The target was tubulin-specific chaperone A from Harpellales, possibly just one domain of it.

Target sequence: MKKSAYCKASVLHSPQRSENMSSLRALKIKTGSLSRLIKDKTVYLNEAEEVKEKISKLIEAKADEWDIKKQREILEETLGMLPGCDKRIAIARQDLENLVGTSELEQAKSLLENTAL

Starting nanobody, numbered sequentially along the chain: QVQLVESGGGLVQAGGSLRLSCTASGRTDGIYRVAWFRQAPGKEREFLATVLTIVDLTYYMDSVKGRFTISRDKGKNTVYLQMDSLKPEDTAVYYCTAADFDDDDTQYWGQGTQVTVSS

A model of the two together, with the target as the first chain:
């Protein structure tokens, strides 16, 4: 069974070996979380730009003041989400940067243990 | 399933440069991490550098920082390792690896490409 890392990981998947699995799993999870946070911010940025364009068109068309006010409220709410997005992104990026070196070294050690045969 | 193919290895004189390529094929949209390793004859496999591709974050071991650089071509599913100021001790088989969101414990490995640095 020369793909022994997989088969051996099942046998070696004791609670103590989960430290290596936790590092690699944590790397995967934190990378995915950061990617999702960045995508979430991008969605808000795109929505804000769409609302700004709607407001410009409404003003140009001399639309009812209530319609313009409604769009400005939507823009304010959308922009209000950005500081929270930025904070969460910064925290997640720092967590990931702190983890990368450790996770790669743990992966390298695990590979040596499983491929020495 | 993902297949990785390394290329660009060869013979080069000390002080020279090479660019290795790692091209992925198959179901590649889940790949979040690509890393480079090397193994010299009779020695253990050594981690060199990684890129977390979906967030564009790179990390280099001190032994290669400043001499080796990872870059990517998303359109070709290819990660490059630019190796400058090569030394005889850089002689090894170089491997790329990739990790996928759908697979917790397994990395895909290429077949390797030989780099030989002569004095």
């Amino acid at each position: 069974m020369k793909k022994s890392a997989y088969c051996k990981a099942s046998v070696l998947h004791s609670p103590q070996r989960s430290e290596n699995m936790s590092s690699l799993r944590a790397l995967k999870i934190k990378t995915g979380s950061l990617s999702r946070l960045i995508k979430d911010k991008t969605v808000y940025l795109n929505e804000a730009e769409e609302v700004k364009e709607k407001i410009s068109k409404l003003i140009e068309a001399k639309a009812d003041e209530w319609d313009i006010k409604k769009q400005r409220e939507i823009l304010e709410e959308t922009l209000g989400m950005l500081p929270g997005c930025d904070k969460r992104i910064a925290i997640a990026r720092q967590d990931l940067e702190n983890l990368v070196g450790t996770s790669e070294l743990e992966q390298a050690k695990s590979l040596l243990e499983n491929t020495a045969l | 399933q993902v297949q990785l193919v390394e290329s660009g290895g060869g013979l080069v004189q000390a002080g020279g440069s090479l660019r290795l390529s790692c091209t992925a094929s198959g179901r590649t949209d889940g790949i979040y991490r690509v890393a480079w390793f090397r193994q010299a004859p009779g020695k253990e496999r050594e981690f060199l550098a990684t890129v977390l591709t979906i967030v564009d974050l790179t990390y280099y071991m001190d032994s290669v920082k400043g001499r080796f650089t990872i870059s990517r071509d998303k359109g070709k599913n290819t990660v490059y390792l630019q190796m400058d100021s090569l030394k005889p001790e850089d002689t090894a088989v170089y491997y790329c690896t990739a990790a996928d969101f759908d697979d917790d414990d397994t990395q895909y490995w290429g077949q390797g490409t030989q780099v030989t640095v002569s004095s």

Nothing was tested at the bench, so all structures and effects on binding are computed predictions.

The first mutant was Arg33Gly, in CDR1, where the arginine formed a salt bridge with target Glu104. Once the swap was made, the predicted interaction was badly undermined. No reliable binding mode emerged, probably because glycine gave Glu104 no partner and loosened the loop. The starting design remained the baseline.

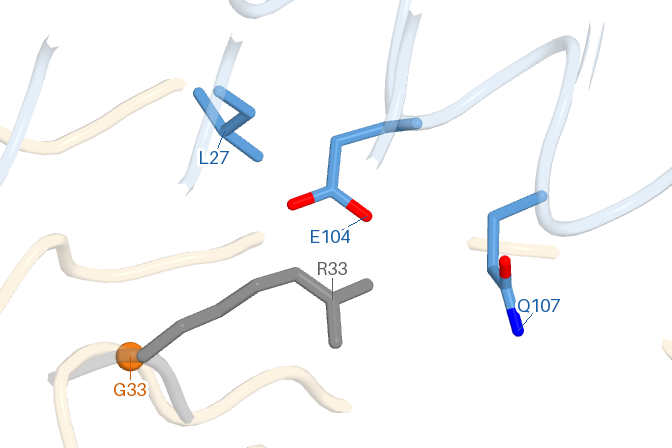
Arg33Gly overlaid on the baseline pose near target Leu27, Glu104 and Gln107, with the old side chain gray, the new one orange and target residues blue. Throughout, dashed lines are the polar contacts of just the one model drawn; the description keeps to bonds found in a majority of the models.

Leu57Arg/Asp105Ser changed a CDR2 leucine resting on target Leu96 and Glu97, and a CDR3 aspartate grazing target Met21. Predicted affinity fell far below the baseline, and the model could not place the nanobody with confidence. A long, charged side chain may have suited the Leu96 patch poorly, though either swap could have been responsible.

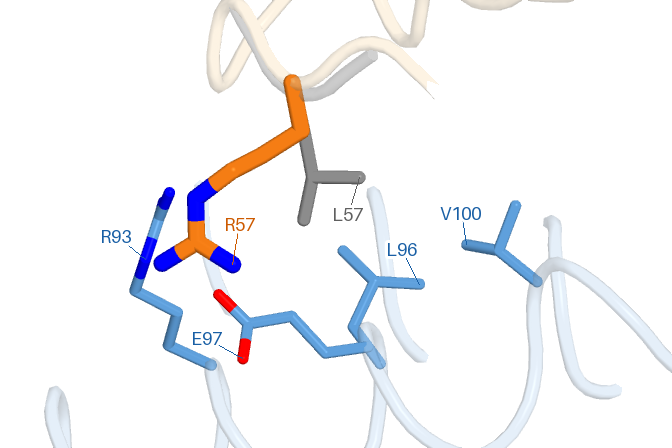
Leu57Arg overlaid on the baseline pose, with target Arg93, Leu96, Glu97 and Val100.

Asp105Val changed only that aspartate at the edge of target Met21. The substitution enhanced predicted affinity. Valine settled against the methionine, whose greasy side chain presumably preferred a hydrocarbon neighbor to a carboxylate. This mutant became the baseline.

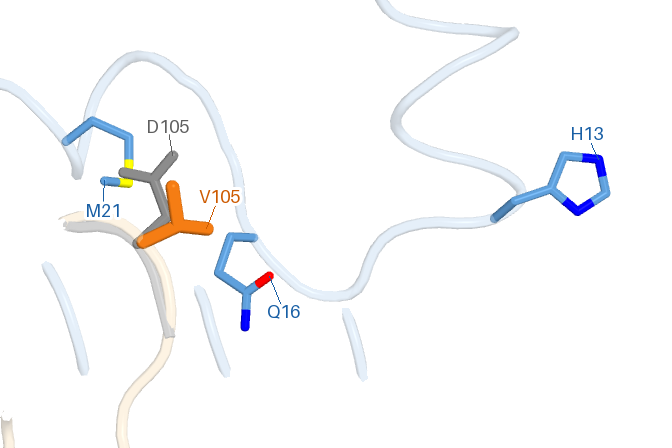
Asp105Val beside target His13, Gln16 and Met21.

Arg33Glu reversed the charge of a residue that now lay against target Glu104, formed a salt bridge with it and hydrogen bonded to target Gln107. With this swap, the modelled interaction was severely weakened, and no convincing complex formed. The likely cause was that an attractive pair had become two repelling acids.

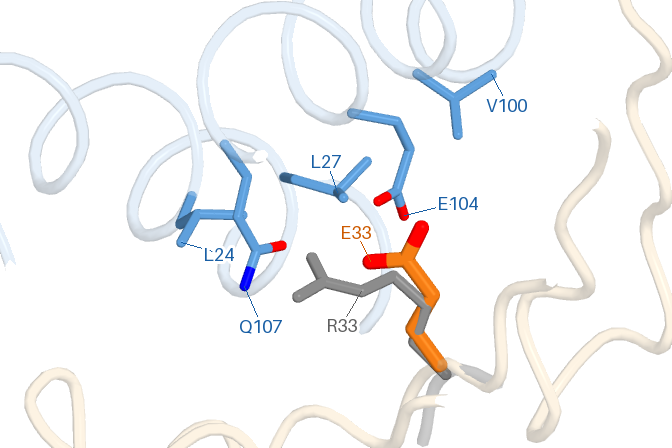
Arg33Glu overlaid on the baseline pose, with target Leu24, Leu27, Val100, Glu104 and Gln107.

Gln107Tyr replaced the nanobody's own Gln107, in CDR3, which hydrogen bonded to the target's identically numbered glutamine. Predicted affinity stayed about level with the baseline. Tyrosine leaned on target Gln107 instead, so the ring contact apparently made up for the lost hydrogen bond. The swap was not kept.

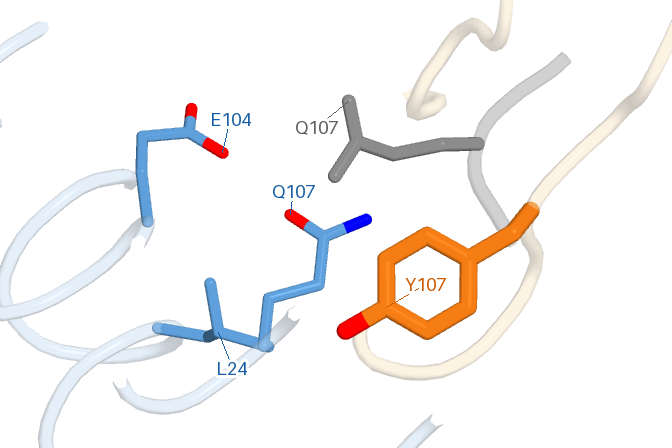
The nanobody's Gln107Tyr swap near target Leu24, Glu104 and Gln107.

Tyr32Glu altered a CDR1 ring that lay across target Lys28 and Thr31. The substitution sharply reduced predicted affinity and left the binding mode unresolved. An acid near a lysine can look attractive, but the result suggested that the ring's broad surface mattered more. Much of a lysine side chain is hydrocarbon, which an aromatic ring can cover well.

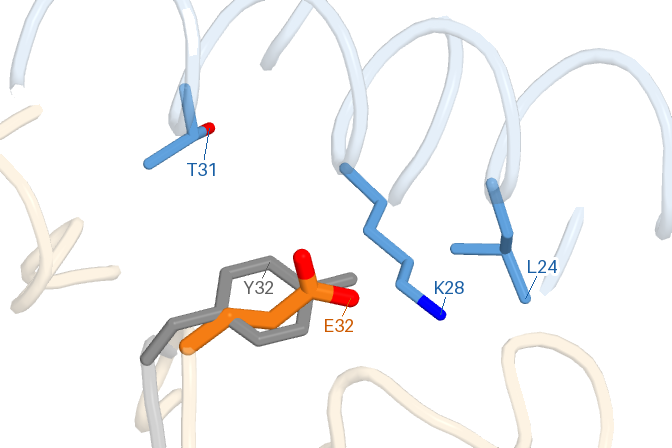
Tyr32Glu overlaid on the baseline pose, with target Leu24, Lys28 and Thr31.

Tyr32Pro/Ile54Leu changed the same tyrosine along with a CDR2 isoleucine touching target Thr31 and Ser35. Once both swaps were in, the predicted interaction was greatly weakened, with no trustworthy pose. Proline removed the ring and restricted the backbone, while leucine moved a side-chain branch. Either could have spoiled the fit around Thr31.

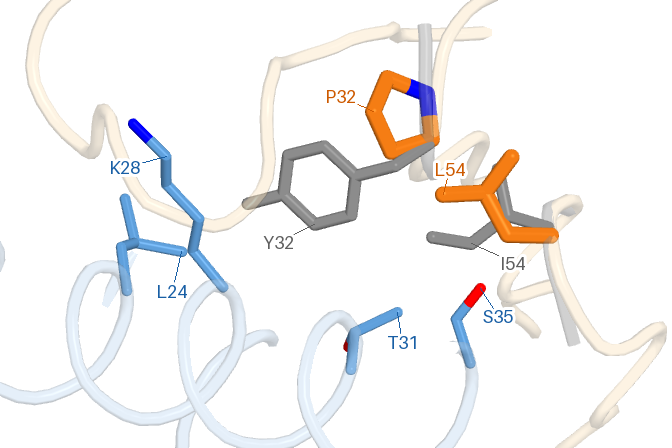
Tyr32Pro/Ile54Leu overlaid on the baseline pose, with target Leu24, Lys28, Thr31 and Ser35.

Val55Ile/Leu57Arg enlarged two CDR2 residues: the valine contacted target Leu34 and Ser35, and the leucine contacted Leu96 and Glu97. Predicted affinity was lower than the baseline's. The nanobody shifted, putting Ile55 against target Arg93, Leu96 and Val100, while Arg57 touched Val100 and formed a salt bridge with Glu104.

Elsewhere, nanobody Tyr32, Ile54 and Phe101 picked up target Leu27, Leu34 and Ser35, respectively. However, Arg33 lost its salt bridge and hydrogen bond, and framework Glu44 left target Leu112. The new arginine seemed to have taken over Glu104 at the expense of a better arrangement, though the two swaps could not be separated.

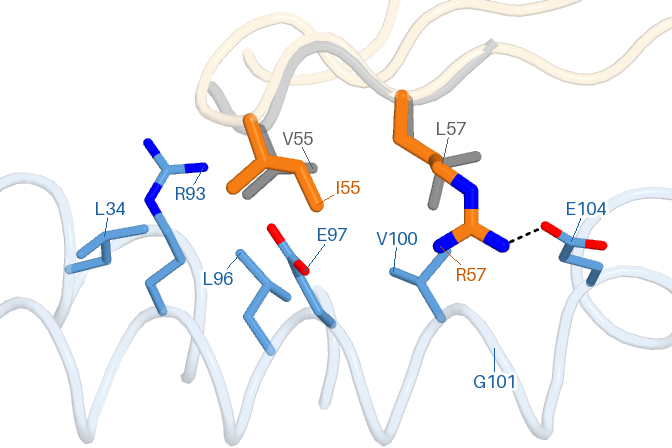
Val55Ile/Leu57Arg with the old binder overlaid on the new pose, among target Leu34, Arg93, Leu96, Glu97, Val100, Gly101 and Glu104.

Arg33Tyr put a neutral ring in place of the arginine that engaged target Glu104 and Gln107. The substitution reduced predicted affinity. Tyrosine touched target Leu27 and Glu104 and hydrogen bonded to the latter, but nanobody Thr50 lost both its hydrogen bond and its packing with Glu104, and Ile54 came off target Ser35. A neutral donor apparently replaced only part of what arginine offered, which would explain why it fared less badly than glycine or glutamate.

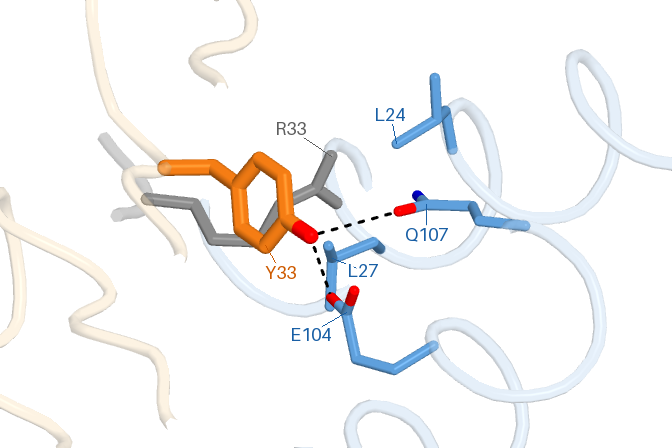
Arg33Tyr with target Leu24, Leu27, Glu104 and Gln107.

Leu57Ala/Tyr59Val shrank two CDR2 side chains, the leucine on target Leu96 and Glu97 and the tyrosine on Val100 and Gly101. With these swaps, the computed interaction was heavily undermined, and the nanobody found no dependable position. Together they probably left too little bulk to cover that stretch of helix.

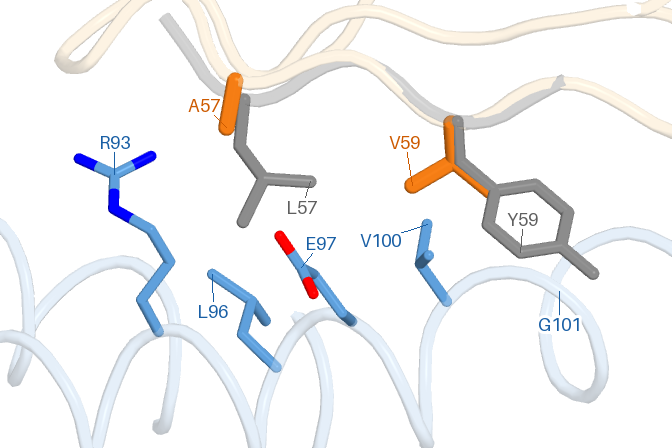
Leu57Ala/Tyr59Val overlaid on the baseline pose, with target Arg93, Leu96, Glu97, Val100 and Gly101.

Val55Ile/Val105Asp changed the valine on target Leu34 and Ser35 and put aspartate back in place of the valine on Met21. Predicted affinity dropped far below the baseline, and no credible complex was modelled. Undoing Asp105Val presumably cost something, but the starting design had held a pose with that aspartate. Ile55 was the only difference from that design, which suggested that there was little room for its extra carbon.

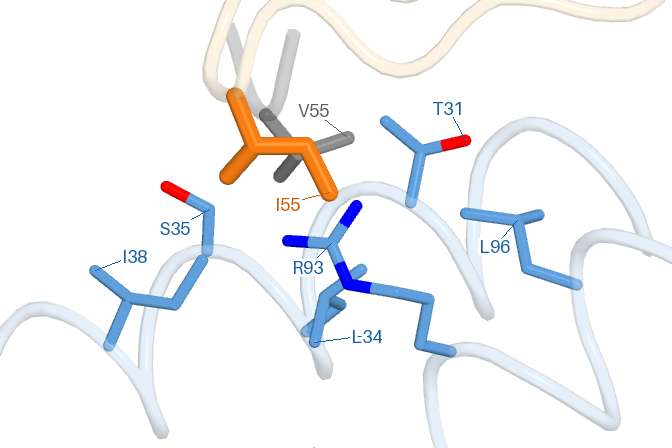
Val55Ile overlaid on the baseline pose, with target Thr31, Leu34, Ser35, Ile38, Arg93 and Leu96.

Arg33Gly then came up on the Val105 baseline, removing the side chain that reached target Glu104 and Gln107. The substitution cut predicted affinity drastically and again gave no reliable pose. The added contact at target Met21 evidently could not compensate for losing the arginine.

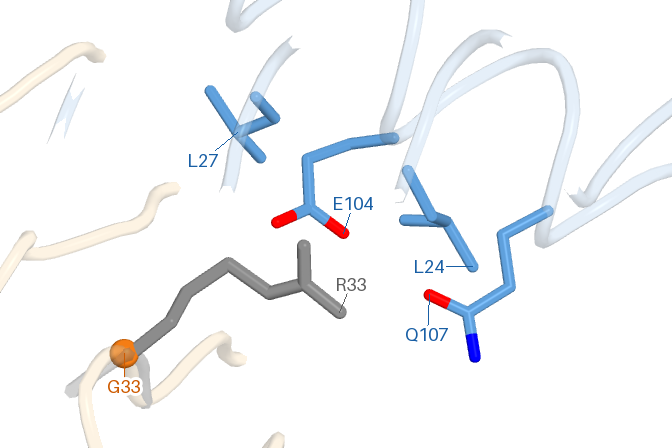
Arg33Gly overlaid on the Val105 baseline pose, with target Leu24, Leu27, Glu104 and Gln107.

Leu57Ile reshaped the side chain on target Leu96 and Glu97 without changing its size. Once it was made, the predicted interaction was strengthened. Isoleucine kept both contacts and also reached target Arg93. The pose moved, and nanobody Arg33 and Gln107 both lost their hydrogen bonds to target Gln107. Branching closer to the backbone may have fitted the helix well enough to outweigh those losses. Ile57 joined Val105 in the baseline.

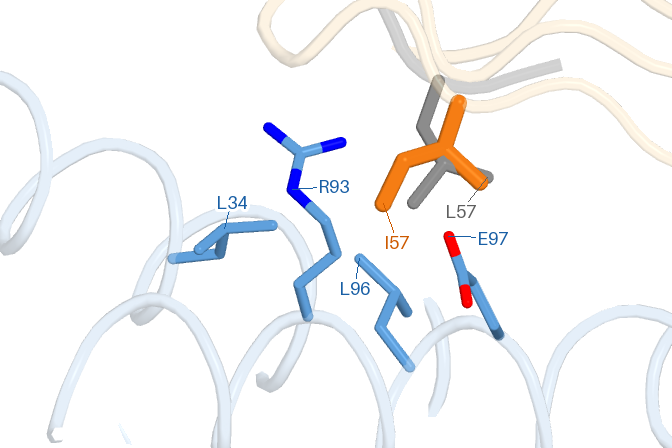
Leu57Ile with target Leu34, Arg93, Leu96 and Glu97.

Tyr59Phe removed the hydroxyl from the ring covering target Val100 and Gly101. Predicted affinity declined relative to the baseline. Phenylalanine kept both contacts, but the nanobody moved: Val55 gained a backbone hydrogen bond to target Arg93, and Ile54 lost target Thr31. The hydroxyl had no identified partner, so the contacts did not clearly explain the decline.

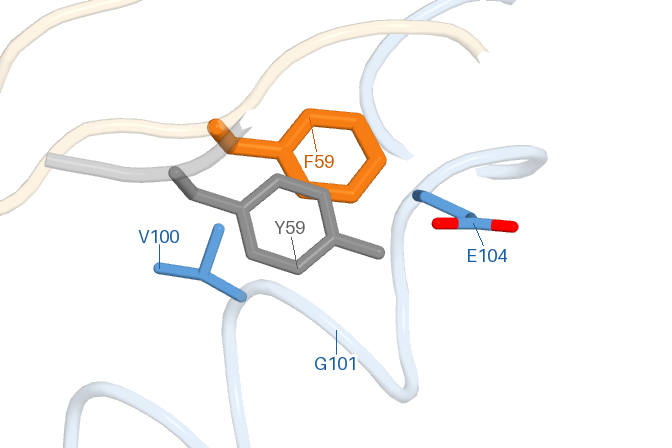
Tyr59Phe with target Val100, Gly101 and Glu104.

Ile57Leu/Gln107Thr changed the isoleucine on target Arg93, Leu96 and Glu97, plus the nanobody glutamine that now rested on target Leu24. The pair greatly reduced predicted affinity. Leu57 kept only Leu96 and Glu97, while Thr107 touched and hydrogen bonded to target Gln107. As the pose changed, nanobody Leu52 lost target Val100 and Val105 lost target Met21. Reversing Leu57Ile probably accounted for part of the drop, and threonine's new hydrogen bond did not rescue the mutant.

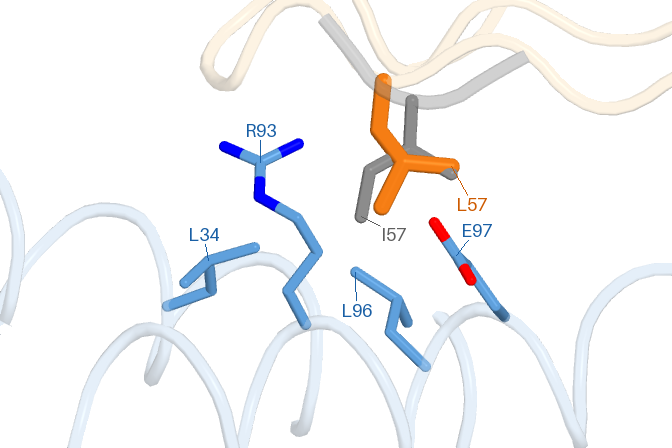
Ile57Leu with target Leu34, Arg93, Leu96 and Glu97.

Tyr32Trp/Gln107Leu enlarged the ring on target Lys28 and Thr31 and made the nanobody residue on target Leu24 nonpolar. With both swaps in place, the predicted interaction was strengthened. In an adjusted pose, Trp32 kept Lys28 and Thr31 and added target Leu27, while Leu107 met target Leu111. Each put a hydrophobic side chain against a leucine, a plausible source of the gain, but neither was tested alone. Both were kept.

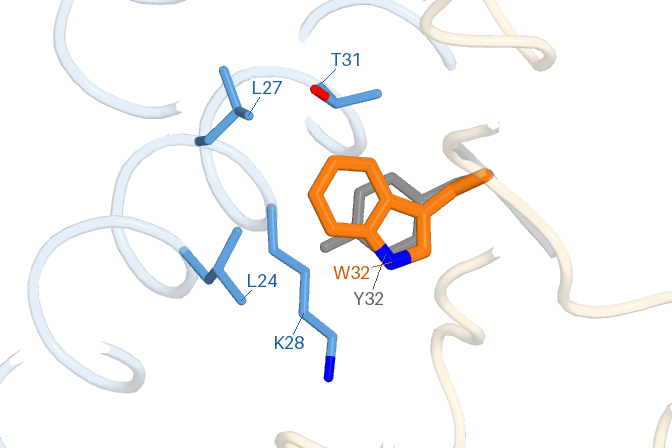
Tyr32Trp with target Leu24, Leu27, Lys28 and Thr31.

That mutant was the best overall, carrying Tyr32Trp/Leu57Ile/Asp105Val/Gln107Leu. It had a confidently modelled interface and was predicted to bind far better than the starting nanobody.

Its sequence: QVQLVESGGGLVQAGGSLRLSCTASGRTDGIWRVAWFRQAPGKEREFLATVLTIVDITYYMDSVKGRFTISRDKGKNTVYLQMDSLKPEDTAVYYCTAADFDDDVTLYWGQGTQVTVSS

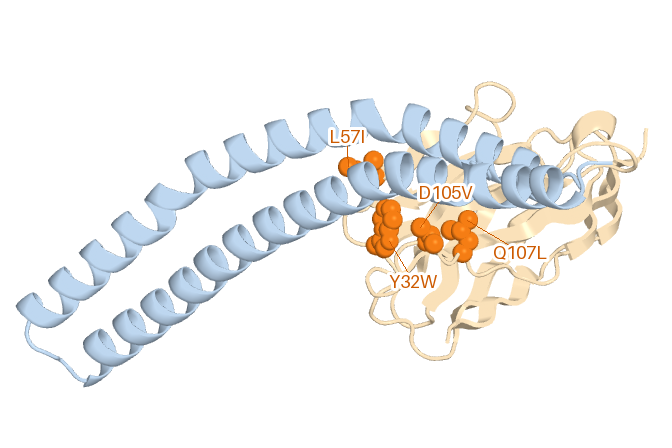
The whole final complex, with the target pale blue, the nanobody pale orange and the side chains that differ from the start shown as orange spheres.

Overall, the predictions favored close hydrophobic coverage of the target's helices around a salt bridge to its Glu104. Nanobody position 33 did best with arginine, with Thr50 hydrogen bonding to the same glutamate. Position 32 favored a large aromatic over target Leu27, Lys28 and Thr31. In CDR2, the preferred residues were isoleucine at 57 on target Leu96, tyrosine at 59 over Val100 and Gly101, and apparently the compact valine at 55 by Leu34. In CDR3, valine beat aspartate at 105, although its contact with target Met21 and that of Ile57 with target Arg93 were not evident in the final model. Position 107 was more permissive, accepting tyrosine and, alongside Trp32, leucine.

Other contacts came from residues that were never varied, so their preferences remained unknown. Leu52 sat on target Leu27, Leu96 and Val100, while Phe101 and Asp104 held target Lys28 through a backbone hydrogen bond and a salt bridge. Framework Phe37, Glu44, Phe47, Met61 and Trp109 lined the target helix from Glu104 to Leu112.

The predictions argued against replacing Arg33, putting an acid at 32 or dropping the hydroxyl of Tyr59. Arginine at 57, proline at 32 and shrinking 57 and 59 together also looked unfavorable, although these appeared only in double mutants. A new hydrogen bond or salt bridge was no guarantee of a predicted gain, especially when existing packing was lost along the way.